Reading the interface of a minibinder for a tetratricopeptide repeat protein

An arginine stands on one helix of the target, its positive charge right beside a patch of leucines, alanines and a phenylalanine. The target is a tetratricopeptide repeat protein from Streptomyces, and the binder is an 84-residue, three-helix minibinder that lays its third helix across this patch. All structures and binding effects here are computed, not measured.

Target sequence: MTGDYGGAADLLGEALERFRVLGNRHGEANTLCALGMERTHVRDFDAATELLARARSLFKEIGDTQGEAEALNGTANLLAKSAEVHQALDTYQQALLLARQIRSPLDEAHALEGVARCQARTGNTRQAAIASLREALAIYQRIGAAETPAATQYLTRLEAGYA

Starting binder: MDPEEVEEKVEEAFDKLFEEIMNDDDDKVSDEFMEKAAELFEKALEEFVEEFGKNGSPKEVEEFEDEFMEMFTDFFRRILRFRR

A model of the two together, with the target as the first chain:
């Protein structure tokens, strides 16, 4: 069934084990977060939930607030992909507040885009989604983020009514 | 070649790979790309450990492996955050 490749998840698992043995708490937390996002991508939502929760707890323990914001955005994305759109929106709003508090523009823009995508899905006004996405795009443009072309394309679709 | 030079070469290769993703008209990073990236990292690590292990101390090799794993984790976090 599976191919012959070790895969990204296998290599991240190796990294996780090494960081745990070394006592590298930041490496461990970063790897748990990456694994959680990878599990979200392959739609293993139970594993993703556990991994992201462990990452968030460890980021908080070591005082890595940027990591906390990143893990919150990851958790919100997990919720959105598992059809828990209202919980996803709430979680993106938590990520947004934290990202603003710590002045992390990339995490802020990711949260705003997430809010926009949730708003577009819940039957709320398209205007709210457009406003949130415009704010995200402005940040992406200001910091030169790789997300700018895709966010621009999505905004065009929202404004035209084809979301 | 010393470990810092290897690290720089690996970082350059993955920056180019990430730029290819950003310039592609396809707006989604494929599972195939993720597997290729992981394979490249694993292969590069294996080659370095074999080459450096002949000349470096066990402690120095272990320290580089740890730094390499940090680079891999950071690269994949970057892609996974972008891909959402």
């Amino acid at each position: 069934m599976t191919g012959d490749y070790g895969g990204a998840a296998d290599l991240l698992g190796e990294a996780l084990e090494r960081f745990r043995v070394l006592g590298n708490r930041h490496g461990e937390a970063n790897t748990l977060c990456a694994l959680g996002m990878e599990r979200t991508h392959v739609r293993d939502f139970d594993a993703a939930t556990e991994l992201l929760a462990r990452a968030r707890s460890l980021f908080k323990e070591i005082g890595d607030t940027q990591g906390e914001a990143e893990a919150l955005n990851g958790t919100a994305n997990l919720l959105a992909k598992s059809a828990e759109v209202h919980q996803a929106l709430d979680t993106y709003q938590q990520a947004l507040l934290l990202a603003r508090q710590i002045r992390s523009p990339l995490d802020e823009a990711h949260a705003l885009e997430g809010v926009a995508r949730c708003q577009a899905r819940t039957g709320n006004t398209r205007q709210a989604a457009i406003a949130s996405l415009r704010e995200a795009l402005a940040i992406y443009q200001r910091i030169g983020a790789a997300e700018t072309p895709a966010a621009t394309q999505y905004l065009t679709r929202l404004e035209a009514g084809y979301a | 070649m010393d470990p810092e030079e290897v690290e720089e070469k690996v970082e350059e290769a993955f920056d180019k790979l990430f730029e290819e993703i950003m310039n592609d008209d396809d707006d989604k990073v494929s599972d195939e790309f993720m597997e290729k990236a992981a394979e490249l990292f694993e292969k590069a690590l294996e080659e370095f450990v074999e080459e450096f292990g002949k000349n470096g101390s066990p402690k120095e090799v272990e320290e580089f492996e740890d730094e390499f794993m940090e680079m891999f984790t950071d690269f994949f976090r970057r892609i996974l955050r972008f891909r959402r």

Each step makes two replacements in the parent, the best design so far.

What happens with Arg81→Gln and Arg83→Lys, near the binder's C-terminus? Arg81 forms salt bridges with target Glu70 and Asp107, and Arg83 hydrogen-bonds to target His41. Predicted affinity hardly moves, and the parent stays. Gln81 loses both bridges but still rests against target Met37 and His110, while Lys83 only grazes His41. The lost polar contacts may be worth little more than contacts with water.

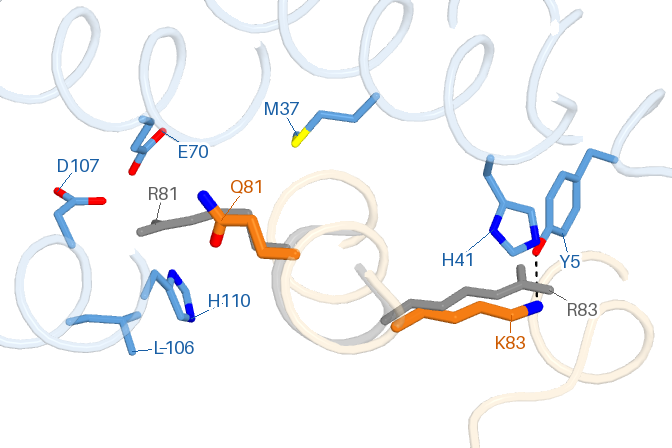
Arg81→Gln and Arg83→Lys, with old side chains gray, new ones orange, and target residues including His41, Glu70 and Asp107 blue. In every panel, a dashed line is a polar contact in that particular model; the text follows the consensus of the predictions, so the two can differ.

What if Arg83→Lys comes with Thr73→Val instead? Thr73, in helix 3, lies against target Asn30 and Thr31 and hydrogen-bonds to the latter. Computed binding goes up, and this design becomes the parent. Val73 keeps both neighbors without the hydrogen bond, and Lys83 again skims His41. Valine plausibly fills the same space without the cost of burying a hydroxyl, though neither replacement is tested alone.

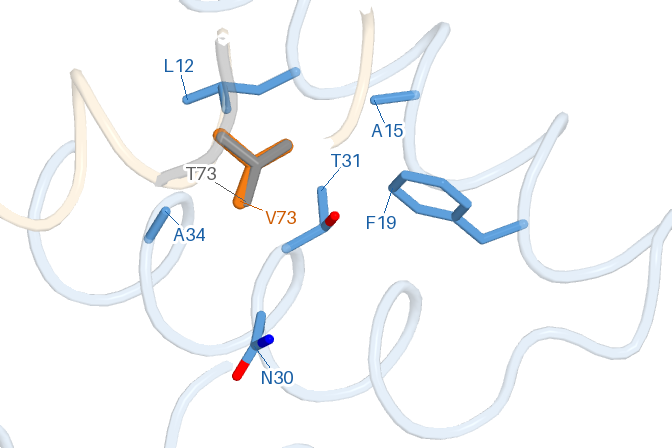
Thr73→Val beside target Phe19, Asn30 and Thr31.

How does the binder take Met34→Leu in helix 2 and Leu80→His in helix 3? Met34 touches target Tyr5 and Ala8, and Leu80 touches target Met37, Glu38 and His41. Predicted affinity falls, so the pair is dropped. Leu34 makes only faint contact and His80 loses Glu38, which suggests poorer packing at both sites.

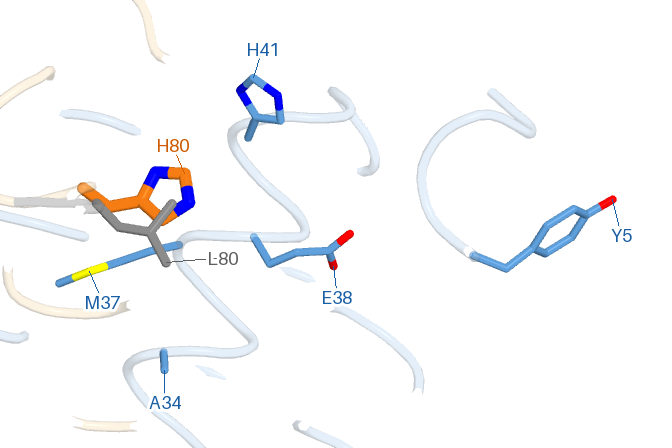
Leu80→His near target Met37, Glu38 and His41.

Do Glu35→Gly and Lys83→Arg matter? Glu35, in helix 2, just brushes target Gly6 and Gly7, as Lys83 does His41. The pair is computed to be unfavorable. Gly35 scarcely reaches target Asp4, Arg83 finds no lasting partner, and binder Arg77 leaves target Met37. Glycine's flexibility may destabilize the helix.

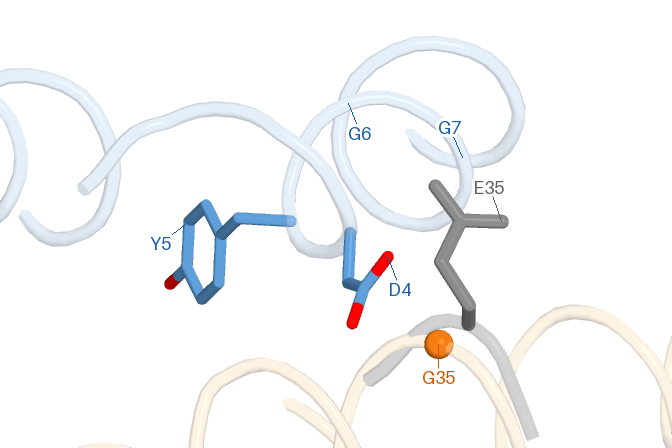
Glu35→Gly near target Asp4, Gly6 and Gly7.

What follows from Phe72→Arg and Arg84→Met? Phe72, in helix 3, sits on target Ala8, Leu11 and Leu12, while the terminal Arg84 pairs with target Glu113 and hydrogen-bonds to the His110 backbone. Computed binding goes down. Arg72 retains only Leu11, and Met84 shifts to target Met37, Asn73 and Asn77. A charge on a nonpolar patch and a lost salt bridge could each be responsible.

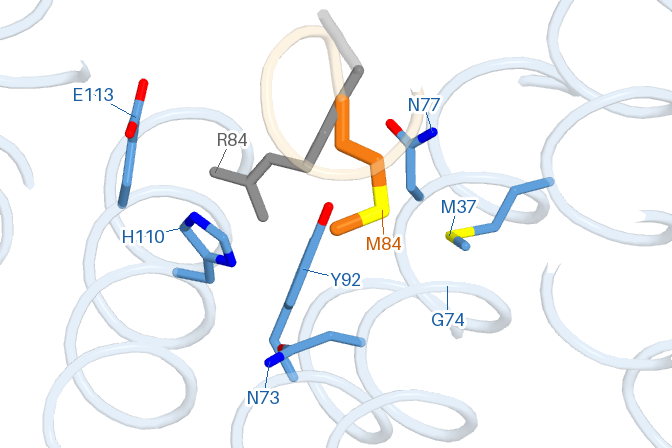
Arg84→Met among target Met37, Asn77, His110 and Glu113.

And Arg84→Val with Lys28→Arg? Arg84 holds its bridge to target Glu113, and Lys28, in a binder loop, leans on target His41. Predicted affinity falls. Arg28 has no stable contact, and Val84 offers just a backbone hydrogen bond to target Lys81, probably a poor substitute for the charge pair.

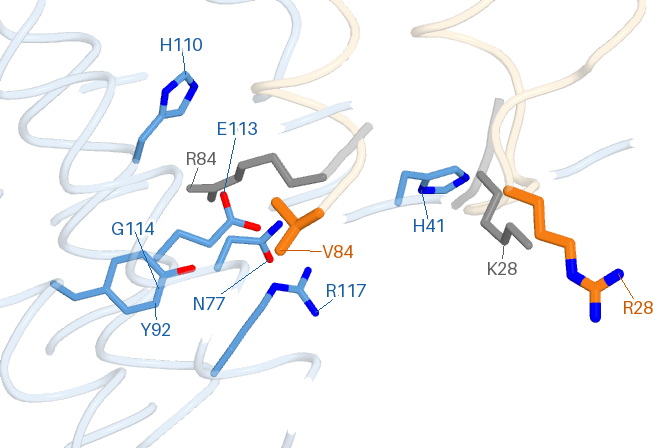
Arg84→Val and Lys28→Arg with target His41, His110 and Glu113.

How do two aspartates fare in helix 3, through Glu70→Asp and Leu80→Asp? The binder's Glu70 touches target Phe19 and hydrogen-bonds to Asn24, while Leu80 covers target Met37, Glu38 and His41. Computed binding goes down sharply. The shorter Asp70 loses the hydrogen bond, Asp80 keeps only Met37, and binder Arg81 loses some packing. A small acid next to target Glu38 likely adds repulsion while covering less surface.

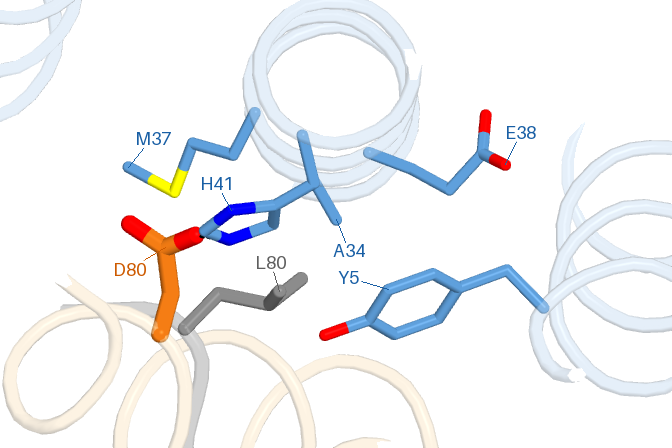
Leu80→Asp near target Met37, Glu38 and His41.

What about Glu35→Arg, at the rim by target Gly6 and Gly7, with Phe72→Tyr, over target Ala8, Leu11 and Leu12? Predicted affinity is essentially unchanged, and the parent is kept. Arg35 reaches target Gly3 and Asp4, while Tyr72 stays on both leucines and hydrogen-bonds to the Ala8 backbone. An aromatic ring seems to suit this spot, with or without a hydroxyl.

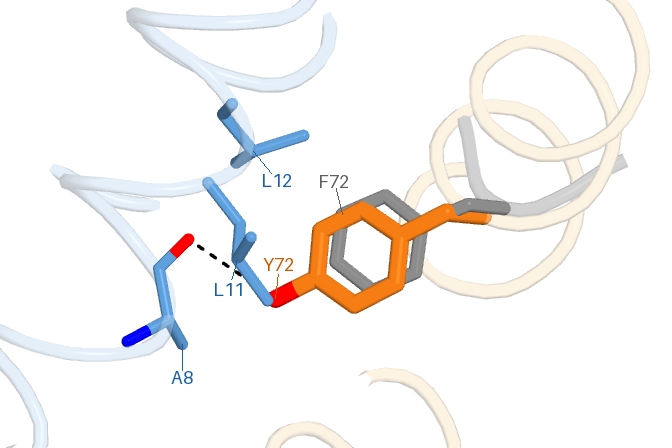
Phe72→Tyr with target Ala8, Leu11 and Leu12.

Where do Glu42→Leu and Arg84→His lead? Glu42, in helix 2, lightly touches target Leu11, and Arg84 bridges to target Glu113. This combination is computed to be unfavorable. Leu42 does settle against Leu11, but His84 hardly reaches Glu113. Every design lacking Arg84 has now lost ground, which points to a need for its length and charge, although each carries a second replacement.

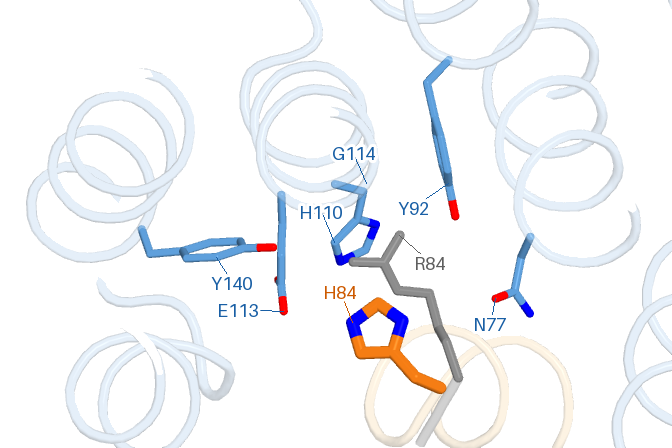
Arg84→His near target His110 and Glu113.

What do Glu35→Met and Phe76→Arg do? Glu35 skirts target Gly6 and Gly7, and Phe76, in helix 3, contacts target Ala8. Predicted affinity falls steeply, and the binder can no longer be placed reliably on the target. There are thus no new contacts to read, but a charge in the nonpolar middle of the interface is the likelier cause, since position 35 is peripheral.

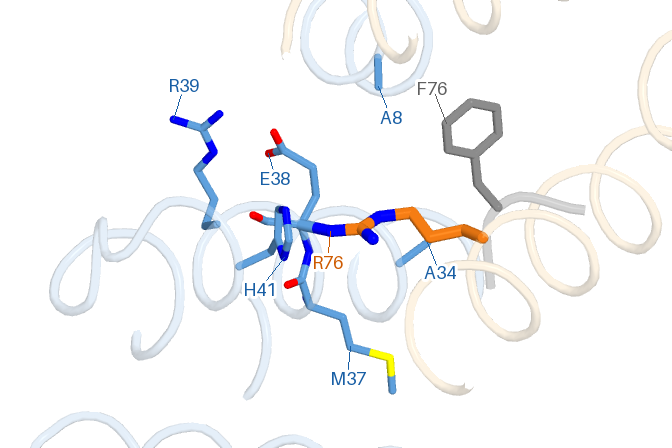
Phe76→Arg with target Ala8, Ala34, Met37 and Glu38.

How does the interface respond to Glu35→Asp and Glu65→Lys? Glu35 has only its glancing contacts, while Glu65, in helix 3, forms a salt bridge with target Arg18, the arginine beside the patch. Computed binding holds about level, so the parent remains. Asp35 stays marginal, Lys65 lies along Arg18, and binder Glu62 takes over the bridge, perhaps offsetting the charge reversal.

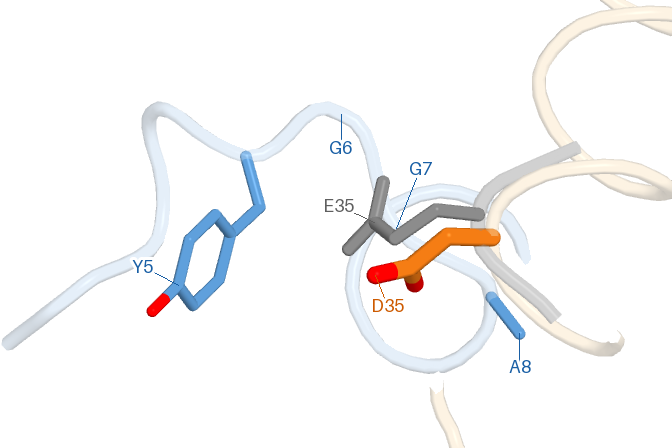
Glu35→Asp near target Gly6, Gly7 and Ala8.

What comes of Arg77→Lys and Leu80→Tyr, a helical turn apart? Arg77 touches target Asn30, Ala34 and Met37 and bridges to target Glu70, and Leu80 meets target Met37, Glu38 and His41. Predicted affinity rises, and both are carried forward. Lys77 keeps the bridge and hydrogen-bonds to Asn30, Tyr80 retains all of leucine's partners, and binder Phe76 gains target Leu12. The large ring may cover this surface better than histidine or aspartate, but its share cannot be separated from lysine's.

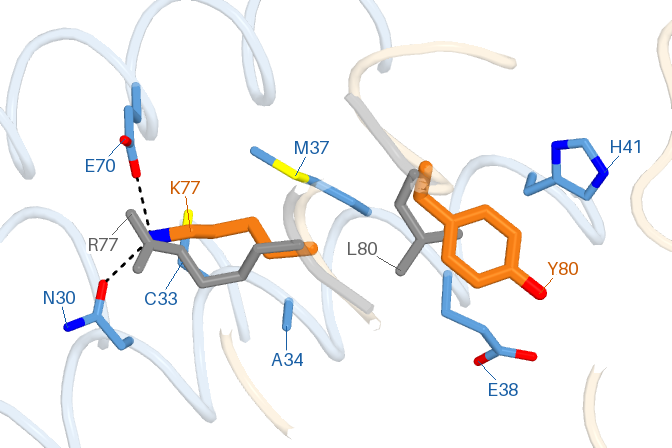
Arg77→Lys and Leu80→Tyr with target Asn30, Met37, Glu38, His41 and Glu70.

What if Lys77→Arg now accompanies Val29→Thr? Lys77 links target Asn30 and Glu70, and Val29, in a loop, holds target His41 through packing and a backbone hydrogen bond. Computed binding goes down. Arg77 keeps all of lysine's partners, whereas Thr29 lets go of the target. The contacts therefore implicate the loop, without clearing arginine.

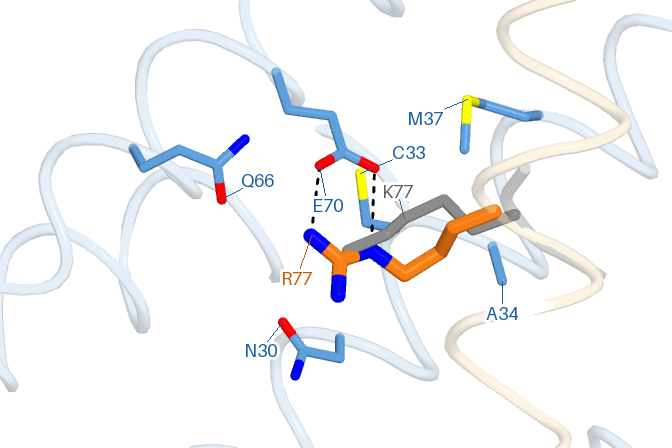
Lys77→Arg among target Asn30, Ala34, Met37 and Glu70.

How do Glu7→Lys and Met69→Asp play out? Glu7, in helix 1, has no regular target contact, and Met69, in helix 3, rests on target Ala15 and Phe19. The pair is computed to be favorable and joins the parent. Asp69 keeps both contacts and bridges to target Arg18 in place of binder Glu65, while binder Asp66 gains target Phe19 and Asn24. This may be a better position from which to meet Arg18, though Lys7, still off the interface, could contribute through overall charge.

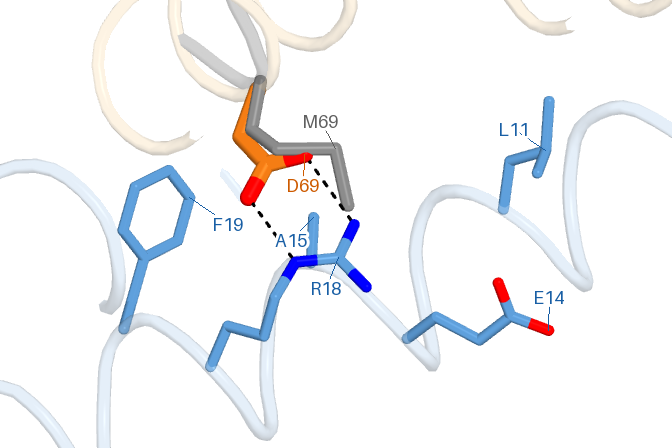
Met69→Asp beside target Ala15, Arg18 and Phe19.

What is the effect of Met34→Leu and Phe48→Val, both in helix 2? Met34 touches target Ala8, and Phe48 has no persistent target partner. Predicted affinity falls a long way. Neither new residue engages the target, and binder Val29 and Phe41 lose target His41 and Leu11, respectively. Shrinking Phe48 may disturb the binder's own core, but Met34→Leu also appears in an earlier losing pair.

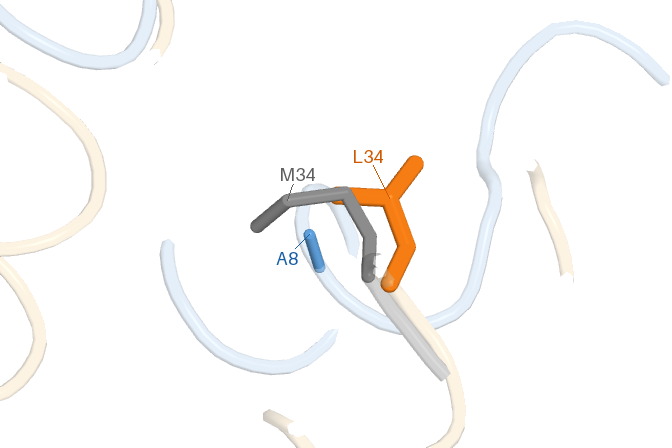
Met34→Leu with target Ala8.

The best design overall carries Glu7→Lys, Met69→Asp, Thr73→Val, Arg77→Lys, Leu80→Tyr and Arg83→Lys. Its predicted affinity is far above that of the start, and its interface is modelled with confidence.

Final binder: MDPEEVKEKVEEAFDKLFEEIMNDDDDKVSDEFMEKAAELFEKALEEFVEEFGKNGSPKEVEEFEDEFDEMFVDFFKRIYRFKR

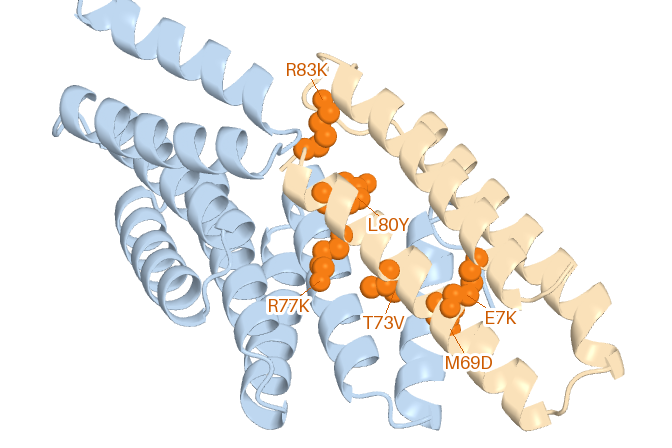
The final complex, with the target pale blue, the binder pale orange and side chains that differ from the start as orange spheres.

What, then, does this target want? The predictions favor a third helix with a nonpolar center: an aromatic ring at binder position 72 and phenylalanine at 76 over target Ala8, Leu11 and Leu12, valine at 73 against target Thr31, and tyrosine at 80 across target Met37, Glu38 and His41. Around that center they favor matched charges, with binder Asp69 facing target Arg18, Lys77 facing target Glu70, and Arg84 facing target Glu113. Binder positions 65 and 81 appear more forgiving.

Because the replacements come in pairs, these assignments are inferences. With that caution, the predictions argue against arginine at binder positions 72 and 76, aspartate or histidine at 80, glycine at 35, giving up Arg84, and disturbing the supporting residues Val29, Met34 and Phe48.